Shaping a nanobody against a CipC-like protein

How does a binder cover a greasy patch while satisfying the polar groups around it? The target, a CipC-like antibiotic response protein from Dikarya, poses this problem on a largely helical surface where alanine, leucine and phenylalanine lie beside histidine, asparagine and charged residues. Every structure and binding outcome here is computed, not measured.

Target sequence: MHHHNSEAAQAHDQVVNAPHKSHLSHELIAAAASYEAAKAYQNHVAKNGQPPSHEKAKELLAAFGGAFIDHMVETKGLDFIDKQKAKSEAKKHAEHAYENAPTEFREQYYAN

Starting nanobody: QVQLVESGGGLVQPGGSLRLSCAASGFTFRKAVMTWVRQAPGKGPEWIADIFPKGDIYRDDSTKGRFTISRDNAKNTLYLQMTSLKPEDTALYYCTAEEWIYTADEPDKEYRGPGTQVTVSS

In silico complex, binder last:
């Protein structure tokens, strides 16, 4: 069985590489968005510096997840997906992962 | 082929204003997350603000009342309006971009400009 990060990465791969939109669901899209949010956030911190607070870190995680969903809906023609529901689920997943992350991981997410 | 070119920096007195521009080419600007960052000598990068494709803005609180990020997708240009400048704002200011590539085999594309110097001195 894969680590939980592997499960989110697999969801992302399935969404990105899906040959047909009938293979996609709100849950799969939300999991993929949560993975993309974490990846985009880590790249943002490495390139641009840490945000100043936990609240800013969680806001950026949610923003990256929402941007991924907007992009996928627009480019893959996912009209059947409730965009607001998918964004809400992705935001909850990203915030939950952040709040349950080890202290060392959260210190990577913001400056003192 | 990808370019980010900052301009508008210079020497300014405390209390002064500057408008920085970041001209972009070679990628789909309207789909990228655009960021302003500054870096003073001997310090790490300091995040200032992001502006997302749909216009949502996320910014550092320390400059929030003085610095305003904006974008013009028709001109492929990112802006930073700076007011009430202080000596502590002296730094190299540069823009970065993140454009997502949604394939399993390729990482997202990340771009950075060379920067424009802002010097605030009395």
């Amino acid at each position: 069985m894969h680590h939980h990060n592997s499960e989110a990465a697999q969801a992302h791969d399935q969404v990105v590489n899906a040959p047909h939109k009938s293979h996609l669901s709100h849950e799969l899209i939300a999991a993929a968005a949560s993975y993309e949010a974490a990846k985009a956030y880590q790249n943002h911190v490495a390139k641009n510096g840490q945000p100043p607070s936990h609240e800013k870190a969680k806001e950026l995680l949610a923003a990256f997840g929402g941007a991924f969903i907007d992009h996928m809906v627009e480019t893959k023609g996912l009209d059947f997906i409730d965009k607001q529901k998918a964004k809400s689920e992705a935001k909850k997943h990203a915030e939950h992962a952040y709040e349950n992350a080890p202290t060392e991981f959260r210190e990577q997410y913001y400056a003192n | 082929q990808v370019q980010l070119v900052e301009s508008g920096g210079g020497l300014v007195q405390p209390g002064g204003s500057l408008r920085l521009s970041c001209a972009a080419s070679g990628f789909t600007f309207r789909k990228a997350v655009m960021t302003w960052v500054r870096q003073a000598p001997g310090k790490g990068p300091e995040w200032i603000a992001d502006i997302f494709p749909k216009g949502d803005i996320y910014r550092d609180d320390s400059t929030k009342g003085r610095f305003t990020i904006s974008r013009d997708n028709a001109k492929n240009t990112l802006y930073l309006q700076m007011t009430s400048l202080k000596p502590e704002d002296t730094a190299l200011y540069y823009c970065t971009a993140e454009e997502w590539i949604y394939t399993a085999d390729e990482p997202d594309k990340e771009y950075r400009g060379p920067g424009t110097q802002v010097t605030v001195s009395s």

Numbering is sequential along each chain rather than by an antibody scheme. At the start, binder V33, F52, W100 and Y102, from the three variable loops (CDR1 to CDR3), cover the target's nonpolar patch around F64 and F68. Binder W47, D50 and T96 meet a polar stretch formed by target H44, K47 and N48. This design is the first running best.

The variant with A104R and E110D, both in CDR3, has higher predicted target affinity than the start. Alanine 104 only grazes the target, whereas arginine rests against target A9 and D13. Aspartate 110 trades glutamate's hydrogen bond to target N43 for a salt bridge with target K47. Better charge pairing may contribute, but neither replacement can be credited alone. Both are carried forward.

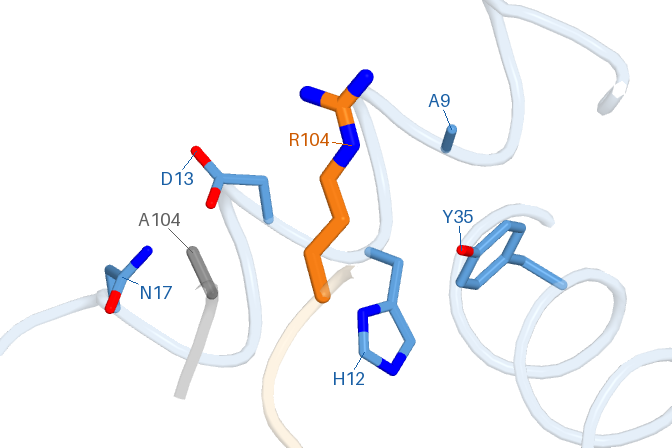
A104R near target A9, D13 and Y35, with the old side chain gray, the new one orange and target residues blue. These views use one predicted model apiece and draw its polar contacts as dashes; the text follows the consensus of the predictions, so the two can differ.

For this binder, D50K in CDR2 with R104L is predicted to hinder binding severely. The pair removes the aspartate that hydrogen-bonds to target H44 and the arginine beside target D13. No reliable pose emerges, so the new contacts are unknown and the blame cannot be divided. Both are dropped.

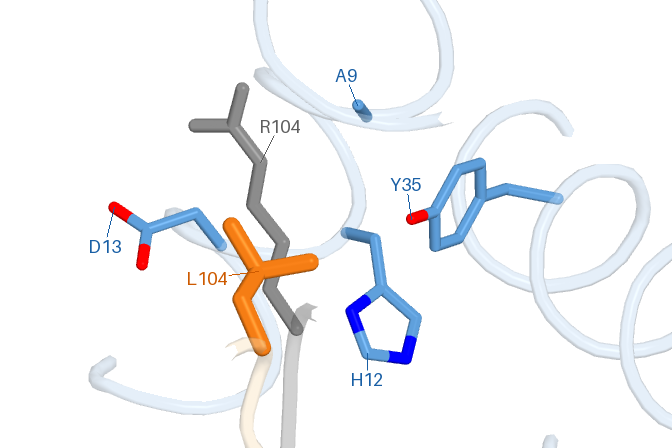
R104L with target A9, H12, D13 and Y35.

In the T96S variant, modelled recognition of the target is essentially intact. At the base of CDR3, serine, like threonine, lies against target K47 and hydrogen-bonds to target N48, so threonine's methyl group seems dispensable. The running best keeps threonine.

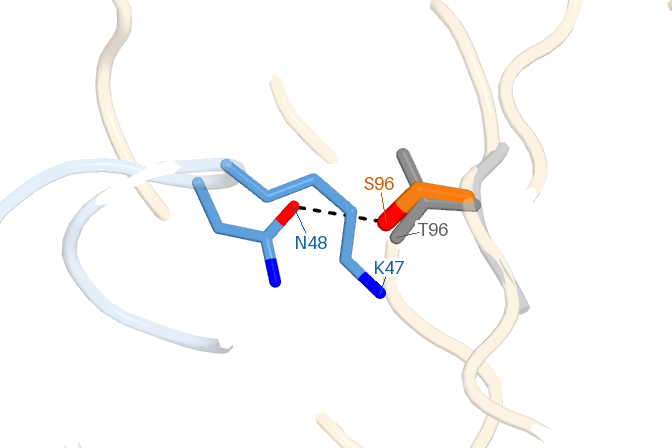
T96S beside target K47 and N48.

In the binder's CDR3, T96L with E98A greatly weakens predicted binding. Leucine has no hydroxyl to offer target N48, and alanine removes a carboxylate lying near target N43 and K47. Stripping polar groups from a polar surface may be the cause, but the complex cannot be modelled with confidence. Neither is kept.

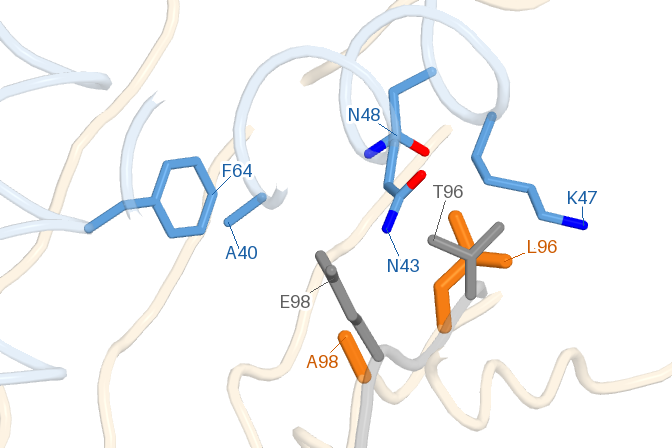
T96L and E98A near target N43, K47 and N48.

Variant D110Y has a predicted affinity similar to the running best. Tyrosine gives up the salt bridge with target K47 but still leans on that lysine and hydrogen-bonds to target N48, apparently an even exchange. Aspartate stays.

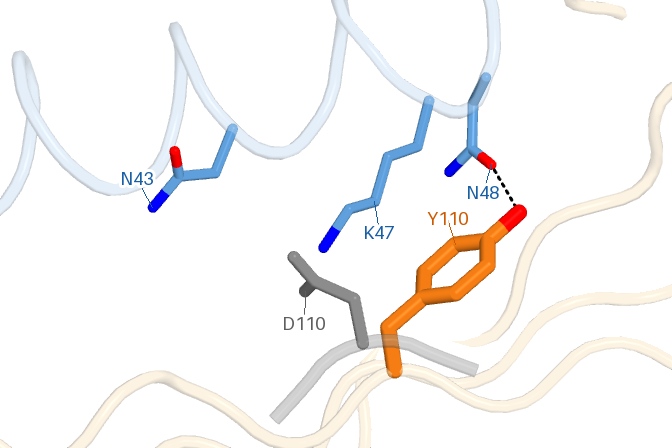
D110Y with target N43, K47 and N48.

For this binder, Y58V in CDR2 is predicted to help binding. Valine retains contact with target E59 and L60 but no longer reaches target A63. Elsewhere, binder R30 pairs with target E74 and binder W100 meets target F68, while binder D108 loses its salt bridge to target K39. A smaller side chain may let the nanobody settle differently on the helix. Valine joins the running best.

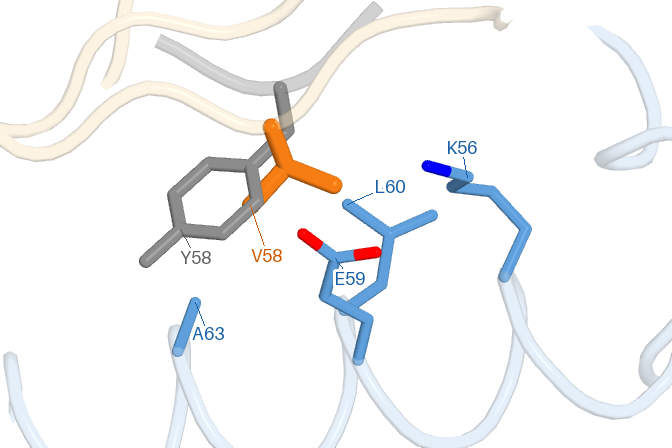
Y58V against target E59, L60 and A63.

In the T103A variant, computed recognition is about unchanged. This CDR3 threonine only brushes target V16, and alanine makes no lasting contact, so there is probably little to lose. The replacement is not adopted.

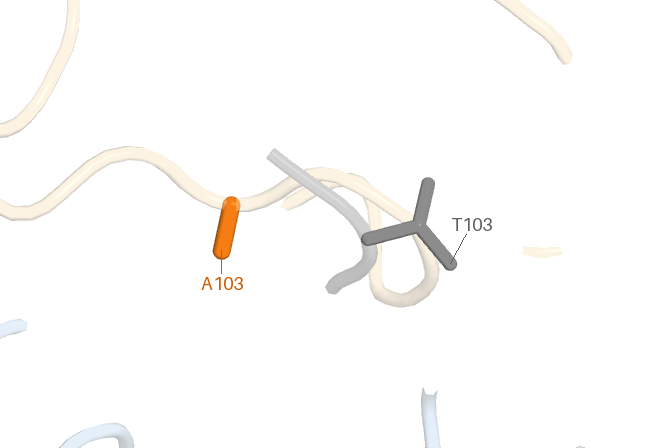
T103A, with the old binder laid onto the new pose and no target residue close enough to draw.

Repeated in the binder that now carries V58, T96S leaves predicted binding much as it is. Serine again preserves the contact with target K47 and the hydrogen bond to target N48. The salt bridge from binder R30 to target E74 disappears at no evident cost. Threonine remains.

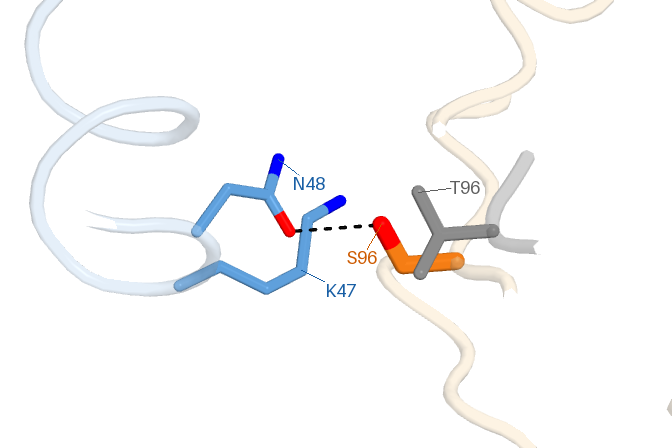
T96S next to target K47 and N48.

The variant with V33I and D110N has similar predicted affinity to the running best. In CDR1, isoleucine touches target F64 just as valine does. Asparagine 110 turns the salt bridge with target K47 into a hydrogen bond, suggesting that a neutral partner can serve this lysine. Neither is carried forward.

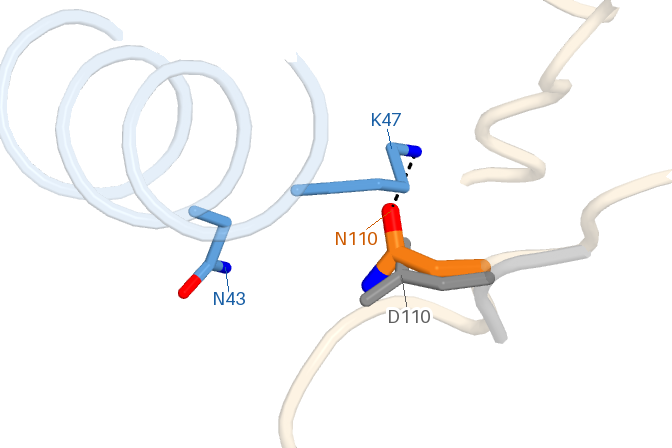
D110N with target N43 and K47.

For this binder, Y102F is binding-neutral in the prediction. Either ring sits among target V16, F68, H71 and M72, and phenylalanine also touches target E36. This largely nonpolar niche appears not to need the hydroxyl. Tyrosine is retained.

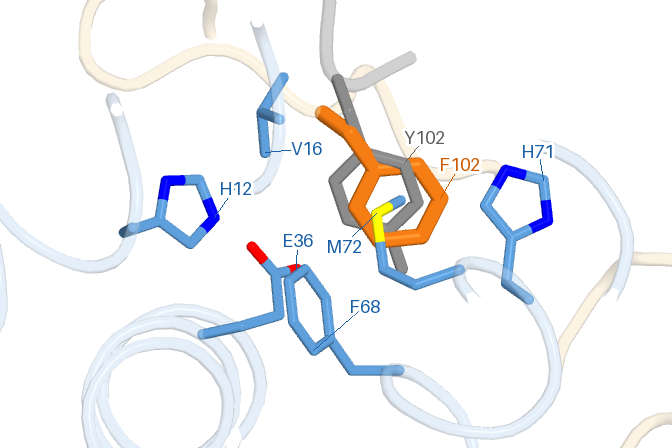
Y102F among target V16, F68, H71 and M72.

In the variant with F52I and V58I, both in CDR2, modelled recognition is far poorer. Isoleucine 52 keeps target A63 and F64 but loses target A67, while position 58 exchanges target E59 for A63. Binder K54 also leaves target D70. Losing the flat ring, enlarging position 58, or both could be responsible, and the pair is discarded.

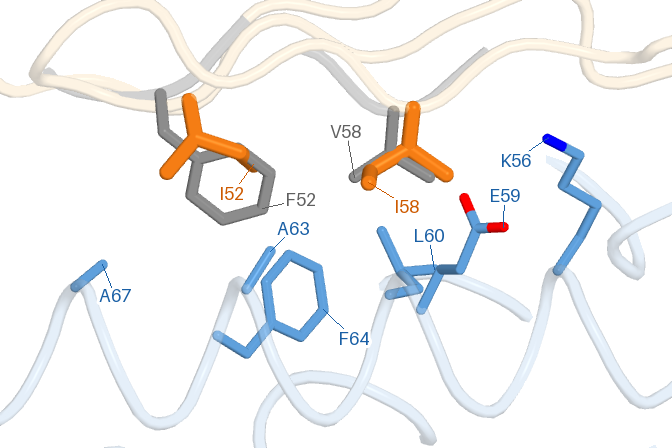
V58I and F52I along target L60, A63, F64 and A67.

Spanning the binder's CDR1 and CDR3, R30H with D110W leaves expected binding about level. Histidine 30 loses the salt bridge to target E74 and finds no stable partner. Tryptophan 110 behaves like the earlier tyrosine, lying along target K47 and hydrogen-bonding to target N48, so this position seems to have room to spare. The running best is unchanged.

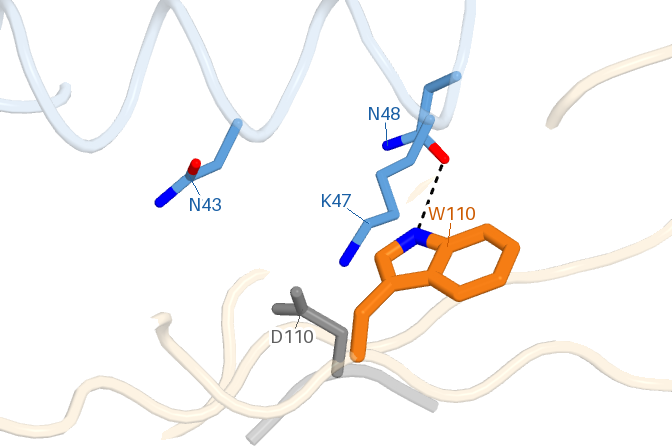
D110W with target N43, K47 and N48.

The variant with T96H and D108L has a computed affinity close to the running best. Histidine is larger than threonine but still hydrogen-bonds to target N48. Farther along CDR3, aspartate 108 only skims target K39, whereas leucine contacts target K39, A40 and N43. The added contact brings no net gain, and neither replacement is kept.

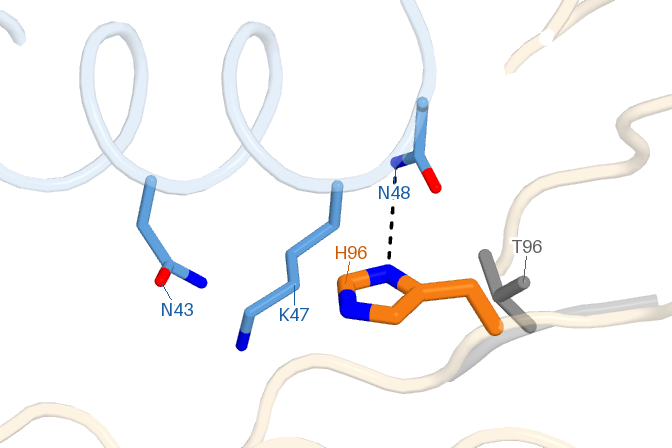
T96H near target N43, K47 and N48.

For this binder, D50L is predicted to hinder binding greatly. Leucine touches target H44 and L60 but cannot make aspartate's hydrogen bond to the histidine. In the binder's framework, P45 loses contact with target N48, and W47 loses its backbone hydrogen bond to the same residue. A bulky nonpolar group probably fits poorly beside target H44. Aspartate stays.

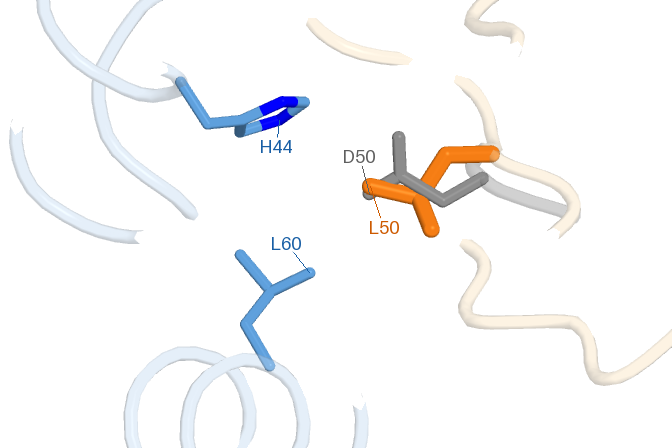
D50L beside target H44 and L60.

In the D50G variant, predicted recognition is poorer, though less drastically than with leucine. Glycine makes no persistent target contact. Binder T35 and W47 pick up interactions with target H44, but the framework again loses contacts with target N48. The neighbours apparently cannot make up for the missing side chain, and glycine is rejected.

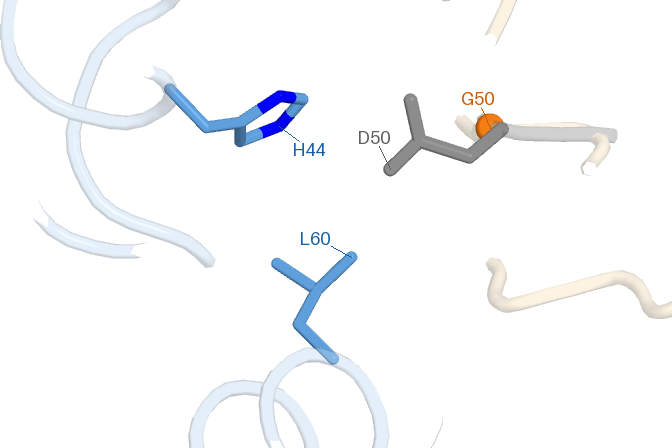
D50G beside target H44 and L60.

Within the binder's CDR3, W100P strengthens predicted binding. Tryptophan covers target F64, A67 and F68, whereas proline merely grazes target E36, so the local contacts do not explain the gain. Proline restricts the backbone and may favor a different loop shape: binder E98 gains a hydrogen bond to target N43, and the backbone of binder T103 gains one to target K39. Proline enters the running best.

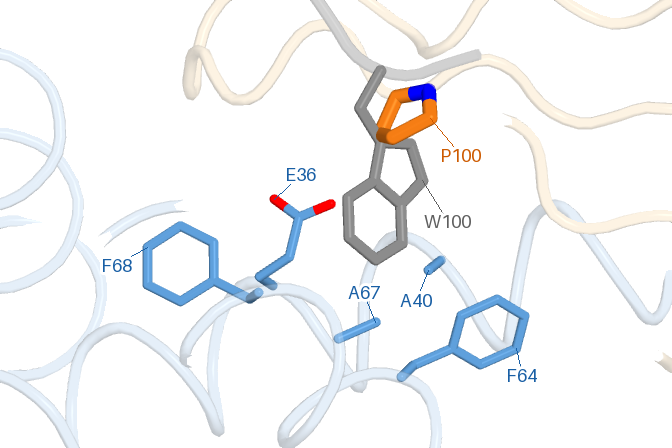
W100P with target E36, F64, A67 and F68.

Variant V58Y has lower predicted affinity than the running best. Restoring tyrosine recovers contact with target A63, and binder F52 regains target A67, so lost contacts cannot account for the decline. The result agrees with the earlier Y58V and suggests that a compact side chain fits better here. Valine stays.

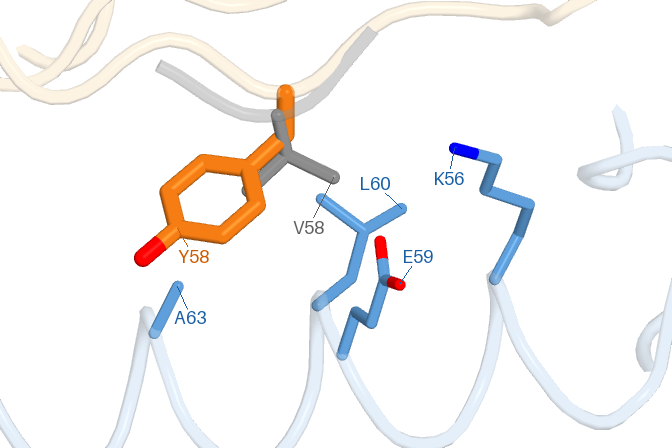
V58Y against target E59, L60 and A63.

For this binder, D50T is expected to be roughly binding-neutral. Threonine touches target H44 without hydrogen-bonding to it, while binder E98 takes up such a bond. Binder W47 loses its backbone bond to target N48 here too, so that loss alone is unlikely to explain the leucine and glycine results. A small polar side chain may be what matters, although threonine is tested only with P100 present. Aspartate is retained.

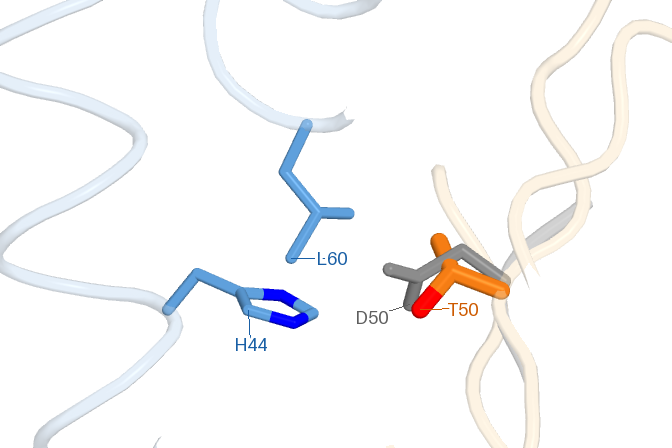
D50T beside target H44 and L60.

The best design overall carries Y58V, W100P, A104R and E110D, and its predicted binding is far better than that of the start, with a confidently modelled interface.

Final nanobody: QVQLVESGGGLVQPGGSLRLSCAASGFTFRKAVMTWVRQAPGKGPEWIADIFPKGDIVRDDSTKGRFTISRDNAKNTLYLQMTSLKPEDTALYYCTAEEPIYTRDEPDKDYRGPGTQVTVSS

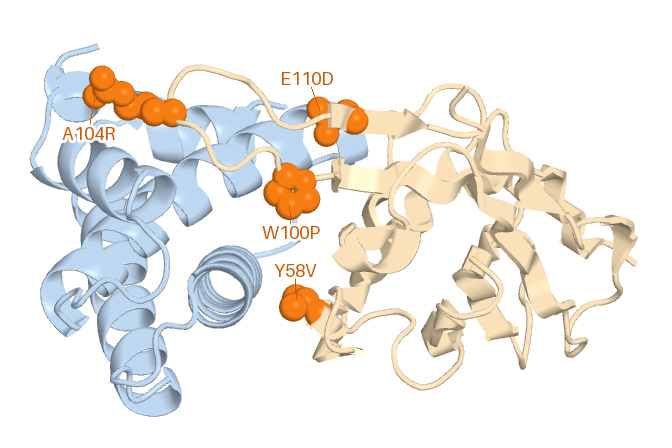
The whole final complex, with the target pale blue, the binder pale orange and the side chains that differ from the start as orange spheres.

The predictions favor a binder that covers the nonpolar patch selectively. Binder V33 and F52 lie over target F64, and an aromatic ring at 102, with or without its hydroxyl, meets target F68, H71 and M72. Valine is preferred to tyrosine at binder position 58, and proline to tryptophan at 100, even though the larger residues touch more of the target.

Around the patch, the framework's W47 spreads over target H44, N48 and the adjoining loop, and the predictions favor polar partners: a small polar residue at binder position 50 for target H44, and a hydrogen-bonding one at 96 for target N48. In the final model, binder K54, D61, E98 and R104 form salt bridges with target E74, K56, K47 and D13, respectively. Binder position 110 is permissive, accepting aspartate, asparagine, tyrosine or tryptophan against target K47.

In the binder, the predictions argue against leucine or glycine at 50 and tyrosine at 58. They also disfavor D50K with R104L, T96L with E98A, and F52I with V58I, though these warnings apply to each pair as a whole.